Client: The site I'm looking at has a tryptophan in a loop, close to a cysteine and a proline. It belongs to S-adenosylmethionine synthetase from Pseudomonadota, and my sequence may cover just one domain.

The target is: MKVQLLVSKWCPSCPQAEIIWKEAAEKRPMDLEILDVADKAGREVVSRLRIKTVPAVVIDGALKAVGVQPLSQVLQLLDT

The starting design, a 92-residue minibinder, is: SSEVKKFKEKAKEGVEDPEEVKLMIYYILDQGHLEMAEVFFKLIKKVAKKSKNKKMRKLEKIAEKLVKVLKNGGDPEAIEEIKKELDKIFDD

This is the structural model for those sequences.
Amino acid sequence: MKVQLLVSKWCPSCPQAEIIWKEAAEKRPMDLEILDVADKAGREVVSRLRIKTVPAVVIDGALKAVGVQPLSQVLQLLDT
Amino acid sequence: SSEVKKFKEKAKEGVEDPEEVKLMIYYILDQGHLEMAEVFFKLIKKVAKKSKNKKMRKLEKIAEKLVKVLKNGGDPEAIEEIKKELDKIFDD
């Protein structure tokens, strides 16, 4: 399962999303990649999926969540 | 606030990029954050004054409208107008 967390340096809620998703990766098998929207790889995902806000979570190429969710909600998302 | 101060510092590079400015506007709209909108407008105003990118001047005008709409309580019709204008800037 490939998880891409899209973030930016100016996004105040993005550091919390990074903490939560790194913790989720310790509890569930995933390839977690954190992509800054200023970088080529992050830009490609934003453009392709027409992502409008950060933080955003892309799982196996599909946008699954935006904003910050508590860990329990993240784990529930991963278990479906 | 501390959150707005960090935004001001960290946004300086991103406001030179129209694609990142689009994300900033949507973020501010989602938060309904008037103080952040005011700081954002000041940043983009400086960049738009010196930018050779045509989108930056249009985005500056949207940033000004964003502040006005949030000062007036975030009227849903005014918010949808901003989103429509923003998306139009990036249409082919």

Consultant: The structures and binding outcomes we discuss come from a predictive model, not from measurement. In the starting complex, the binder's first two helices make most of the contacts, and several of their side chains surround the target's Trp10. Each variant is compared with the working design, the best so far, which is initially your starting sequence.

Client: What happens with the binder's Tyr26 to Leu?

Consultant: Predicted binding is much weaker. Tyr26, in helix 2, lies against the target's Lys52, and with leucine the binder has no reliable placement. An aromatic ring can support both a lysine's carbon chain and its charge, which leucine probably cannot match.

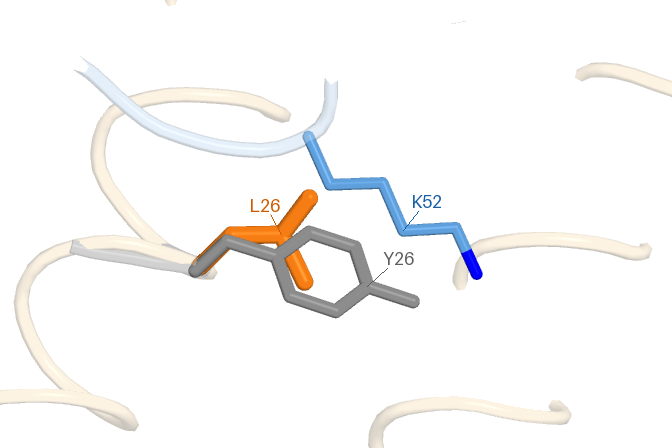
Tyr26 to Leu beside target Lys52, overlaid on the earlier pose, with the old side chain gray, the new one orange and the target blue. Only one of the repeated predictions is pictured each time, with dashes for its possible hydrogen bonds; the text follows the consensus of the predictions, so the two can differ.

Client: And Lys6 to Tyr, Gly14 to Glu and Ile44 to Val together?

Consultant: Computed binding goes down sharply. None of the original residues has a lasting target contact. Tyr6 now hydrogen-bonds to the backbone of target Lys9 and touches Cys11, Pro12 and Pro15, while Glu14 grazes Trp10 and Val44 stays clear. The binder's Leu23 and Tyr27 lose Trp10, however, which may outweigh the gains.

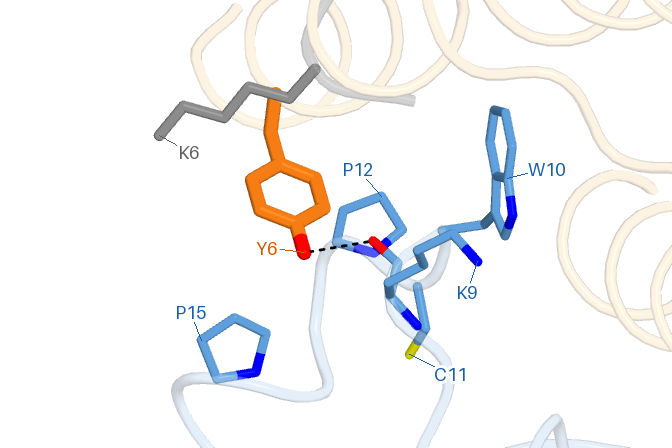
Lys6 to Tyr with target Lys9, Trp10, Cys11, Pro12 and Pro15.

Client: What about Glu20 to Leu, Lys45 to Arg and Ile82 to Val?

Consultant: Predicted affinity is lower. The binder's Glu20, in helix 2, hydrogen-bonds to target Trp10 and touches Val37. Leucine keeps Val37 and adds Ala38 but cannot make the bond. That loss is the likeliest cause, since the other two positions sit off the interface.

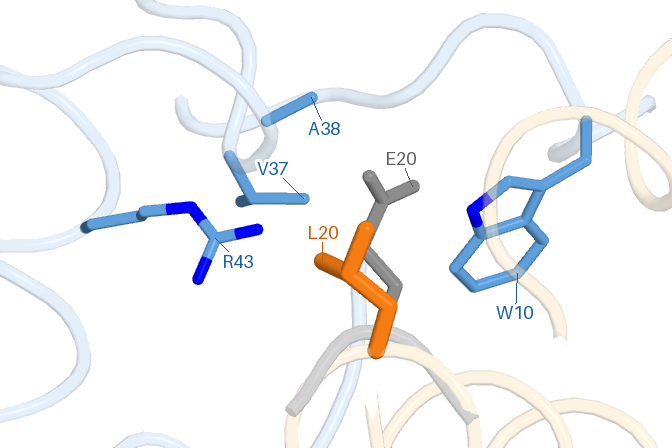
Glu20 to Leu with target Trp10, Val37, Ala38 and Arg43.

Client: Suppose we combine Glu20 to Trp, Tyr26 to Glu and Tyr27 to Ile.

Consultant: The predicted effect is negative, and the binder moves. Trp20 trades the bond to target Trp10 for one to the Val37 backbone and reaches Ala38, Arg43 and Val46. Glu26 only skims Lys52, despite their opposite charges. Ile27 touches Ser8, Trp10 and Val54, but gives up the tyrosine's packing on Cys11 and Pro12 and its hydrogen bond to Ser13. Any of these could contribute.

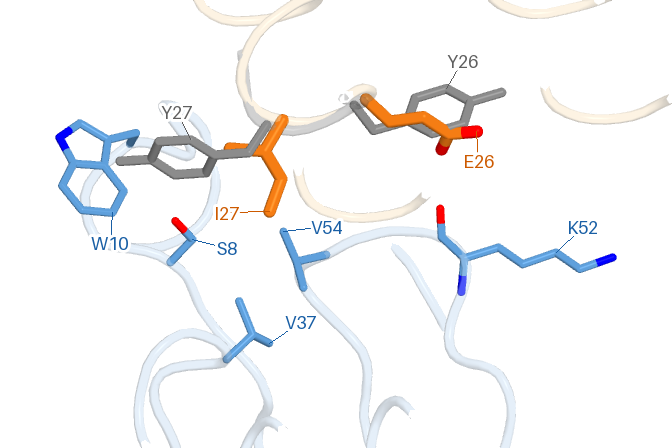
Tyr27 to Ile and Tyr26 to Glu with target Trp10, Lys52 and Val54, the old binder overlaid on the new pose.

Client: How do Lys10 to Met, Leu23 to Thr and Tyr26 to Gln fare?

Consultant: They are predicted to weaken binding. The binder's Leu23 spans target Trp10, Val37, Lys52 and Thr53, whereas the smaller, polar threonine hydrogen-bonds to Trp10 and touches Ala38. Met10 swaps target Lys9 for Pro12, and Gln26 leaves Lys52. The pose changes, breaking the salt bridge from binder Asp17 to target Arg43, so no single cause stands out.

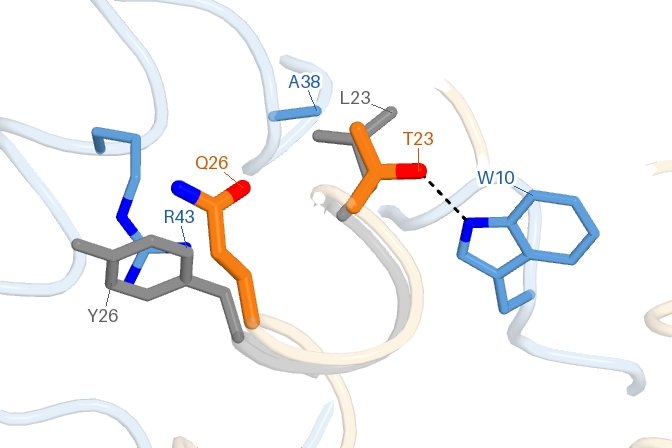
Leu23 to Thr and Tyr26 to Gln with target Trp10, Ala38 and Arg43, the old binder overlaid on the new pose.

Client: What does Glu19 to Phe do?

Consultant: Computed binding goes up. The glutamate, in helix 2, has no steady partner, while phenylalanine rests on Arg43 and Val46 in a target helix. Its ring plausibly suits both the valine and the arginine's long side chain. Although binder Glu20 loses target Val37, this variant becomes the working design.

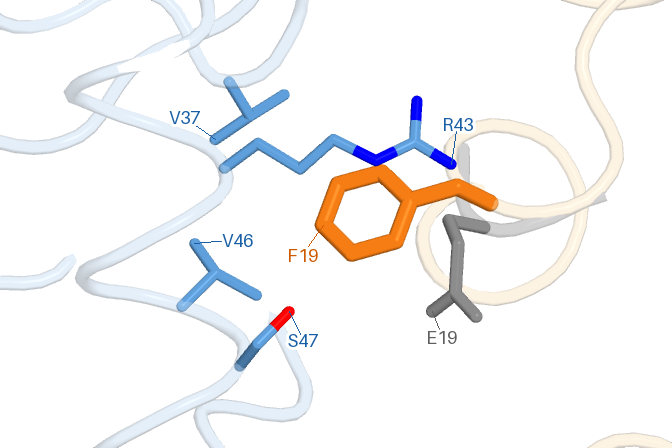
Glu19 to Phe with target Val37, Arg43, Val46 and Ser47.

Client: From there, what about Lys10 to Arg, Tyr27 to His and Asp30 to Glu?

Consultant: Predicted affinity is far lower. In the working design, binder Lys10 touches target Lys9 and Trp10, Tyr27 joins Trp10, Pro12 and Ser13, and Asp30 brushes Thr53. The variant has no dependable pose, so its contacts cannot explain the drop.

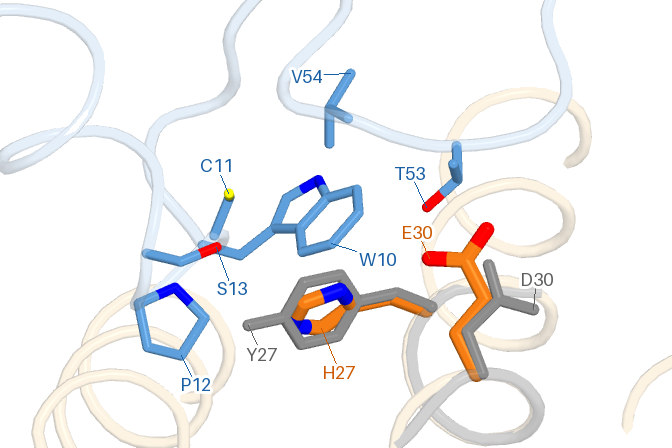
Tyr27 to His and Asp30 to Glu with target Trp10, Pro12, Ser13 and Thr53, overlaid on the earlier pose.

Client: And Glu3 to Phe alone?

Consultant: Predicted binding is weaker. Glu3, in helix 1, touches target Pro12, but phenylalanine finds no lasting contact, although rings often stack well on proline. The binder shifts and its Phe19 leaves target Arg43 for Lys52, suggesting that Glu3 helps set the orientation.

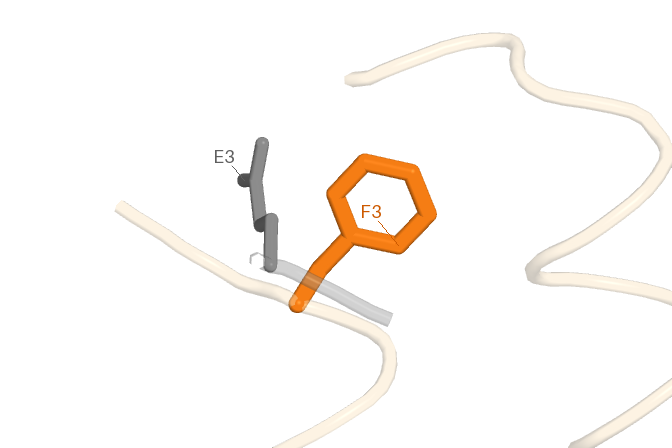
Glu3 to Phe, with the old binder overlaid on the new pose and no target residue near enough to draw.

Client: What comes of Lys10 to His, Tyr27 to His and Asp92 to Asn?

Consultant: The predicted effect is strongly negative, with no trustworthy pose. The binder's Asp92 lies off the interface, so suspicion falls on the histidines, both replacing side chains that touch target Trp10.

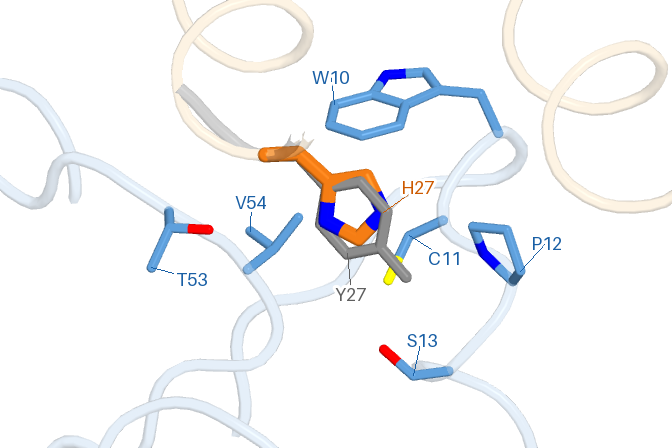
Tyr27 to His with target Trp10, Pro12 and Ser13, overlaid on the earlier pose.

Client: How about Lys10 to Ile, Phe19 to Tyr and Tyr27 to Trp?

Consultant: Computed binding goes down a long way. These positions cover target Lys9, Trp10, Pro12, Ser13, Arg43 and Val46, and changing all three leaves the placement uncertain. Keeping rings at 19 and 27 is not enough here, though the substitutions cannot be judged separately.

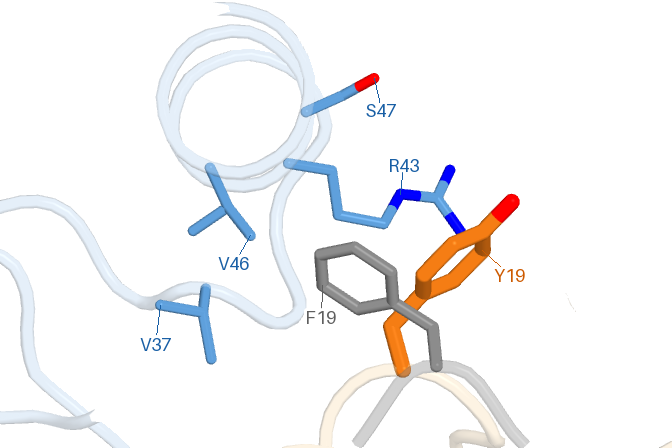
Phe19 to Tyr with target Val37, Arg43, Val46 and Ser47.

Client: Take Phe7 to Leu, Lys10 to Leu and Ala11 to Val.

Consultant: Together they are predicted to weaken binding greatly. All three original residues, in helix 1, meet target Trp10, the alanine only faintly. No convincing pose emerges, so shape may matter more than added hydrophobicity beside that ring.

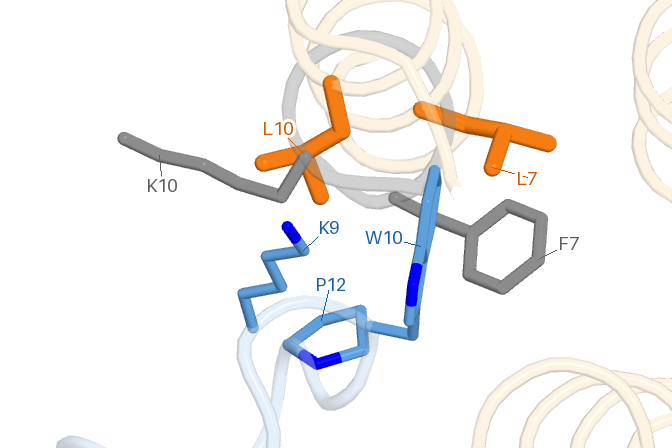
Lys10 to Leu and Phe7 to Leu with target Lys9, Trp10 and Pro12.

Client: What about just Tyr27 to Phe?

Consultant: Predicted affinity is lower. Phenylalanine still lies against target Trp10 and Pro12, but the hydrogen bond to Ser13 disappears. Only the hydroxyl is removed, so that bond probably contributes.

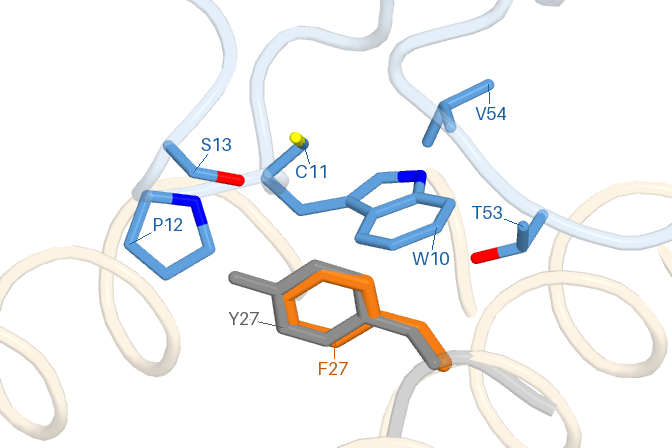
Tyr27 to Phe with target Trp10, Pro12 and Ser13.

Client: And Tyr26 to Ala?

Consultant: Computed binding goes down steeply. Alanine loses target Lys52 and the binder repositions, pulling its Glu3 off Pro12, Phe19 off Arg43 and Leu23 off Val37. Taken with the leucine variant, this suggests the tyrosine steadies the whole interface.

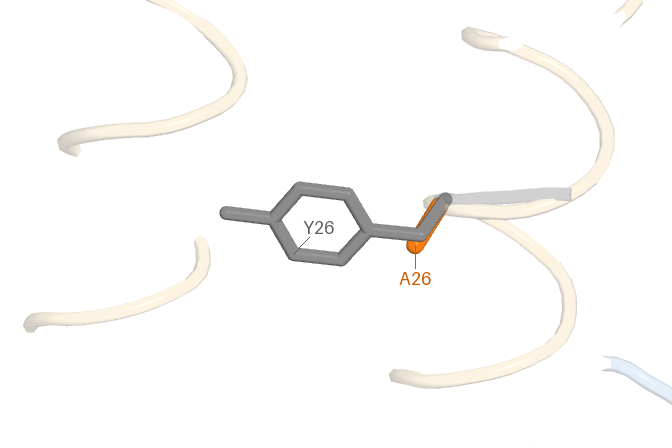
Tyr26 to Ala, with the old binder overlaid on the new pose and no target residue within drawing range.

Client: What follows from Tyr27 to His, Val67 to Ala and Lys71 to Arg?

Consultant: Predicted binding is far weaker. His27 keeps target Trp10 but loses Pro12 and Ser13, and the pose shifts. The shorter histidine is the likely cause, though the two helix 4 substitutions, away from the target, could affect the binder's fold.

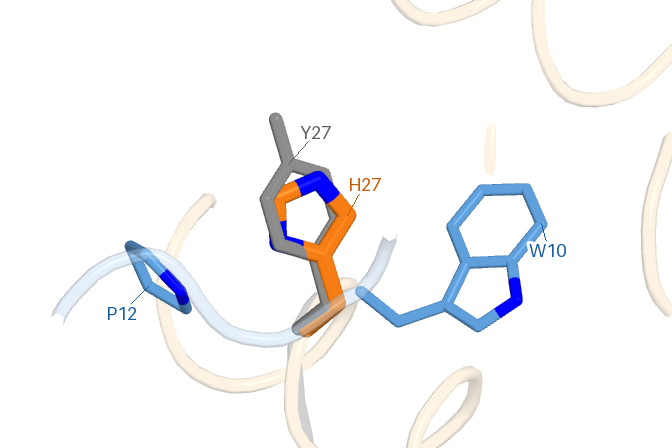
Tyr27 to His with target Trp10 and Pro12, the old binder overlaid on the new pose.

Client: What about Lys10 to Arg, Lys22 to Arg and Asp87 to Glu?

Consultant: This set is predicted to strengthen binding, and it becomes the working design. Binder Arg10 keeps target Trp10 but releases Lys9, Arg22 newly grazes Lys52, and Glu87 drops the aspartate's salt bridge to Lys52. In helix 1, Lys6 now meets target Pro12, Phe7 moves there from Trp10, and Glu13 reaches Lys9. That repacking may explain the gain, but no one substitution can be credited.

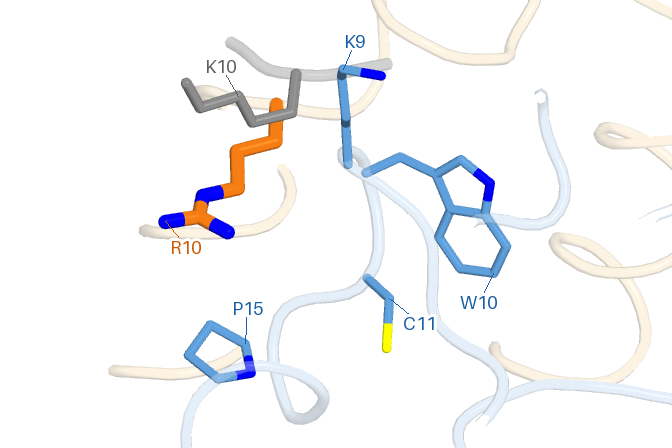
Lys10 to Arg with target Lys9, Trp10, Cys11 and Pro15.

Client: On that design, what does Glu20 to Leu do by itself?

Consultant: The predicted effect is negative. Leucine touches only target Ala38, giving up the glutamate's hydrogen bond to Trp10 and its packing on Trp10 and Val37. Those contacts seem worth more than escaping the like charge of target Asp36 nearby.

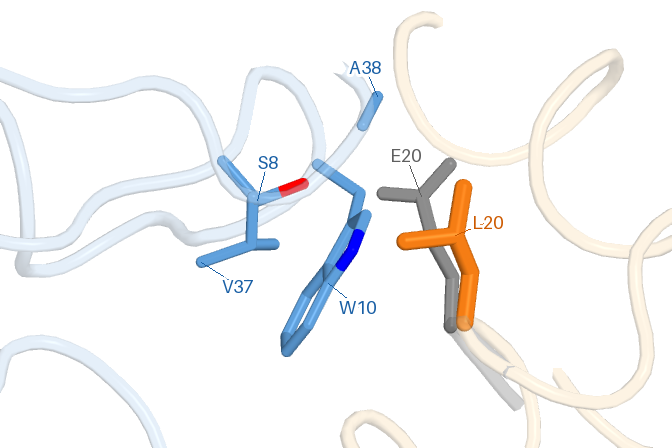
Glu20 to Leu with target Ser8, Trp10, Val37 and Ala38.

Client: And Tyr27 to His, Asp30 to Ala and Glu38 to Leu?

Consultant: Predicted affinity is much lower. His27 retains target Trp10 and Pro12 but loses the hydrogen bonds to Ser13 and Thr53. Ala30 loses a faint touch on Thr53, and binder position 38 stays off the interface. The missing bonds are the most plausible reason.

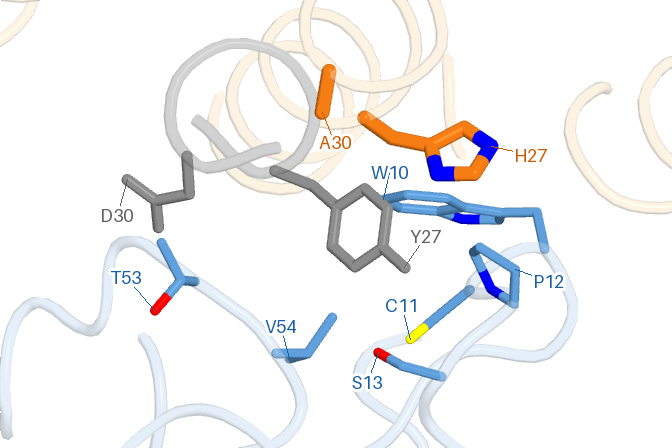
Tyr27 to His and Asp30 to Ala with target Trp10, Pro12, Ser13 and Thr53.

Client: What about Lys6 to Tyr on its own?

Consultant: Computed binding goes down substantially. The lysine touches only target Pro12, while tyrosine adds Cys11, Pro15 and a hydrogen bond to the Lys9 backbone. Yet binder Glu20 loses its bond to Trp10, and Phe7 leaves Pro12. As in the earlier Tyr6 variant, the ring's new contacts seem to come at the cost of better ones around Trp10.

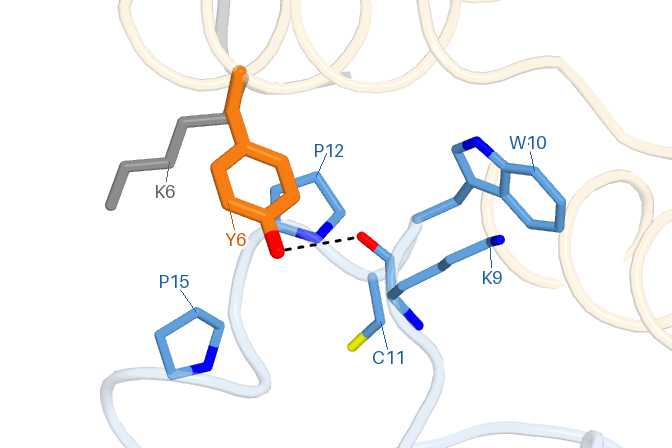
Lys6 to Tyr with target Lys9, Trp10, Cys11, Pro12 and Pro15.

Client: Which design comes out best overall?

Consultant: The one carrying Glu19 to Phe, Lys10 to Arg, Lys22 to Arg and Asp87 to Glu. Its predicted binding is much stronger than the starting design's, and its interface is modelled with confidence.

Its sequence is: SSEVKKFKERAKEGVEDPFEVRLMIYYILDQGHLEMAEVFFKLIKKVAKKSKNKKMRKLEKIAEKLVKVLKNGGDPEAIEEIKKELEKIFDD

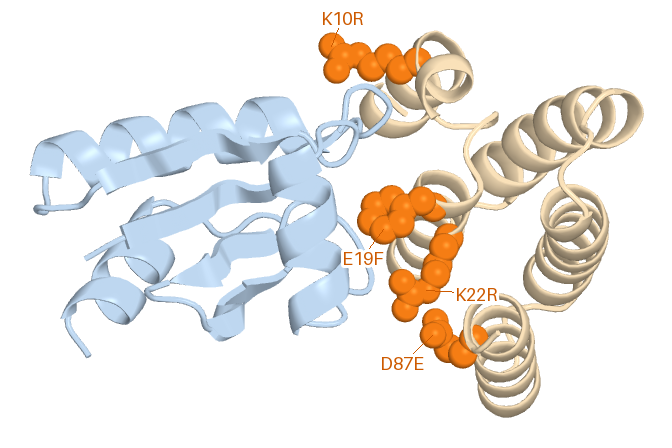
The final complex, with the target pale blue, the binder pale orange and the side chains that differ from the start as orange spheres.

Client: So what does this target want from a binder?

Consultant: The predictions favor enclosing target Trp10 with the binder's Arg10, Glu20, Leu23, Met24 and Tyr27, mixing nonpolar packing with hydrogen bonds. Position 20 does best as a glutamate bonded to Trp10, and position 27 as a tyrosine whose hydroxyl can reach target Ser13. They also favor tyrosine at 26 against target Lys52, and phenylalanine at 19 over target Arg43 and Val46, with binder Asp17 pairing with that arginine. In helix 1, Glu3, Lys6 and Phe7 cover target Pro12.

They disfavor leucine at 20, aliphatic side chains at 26, phenylalanine at 27, and the tested rings at 3 and 6. Histidine at 27 also looks best avoided, though it appears only alongside other substitutions. New contacts seem most useful when they leave the hydrogen bonds and packing around target Trp10 in place.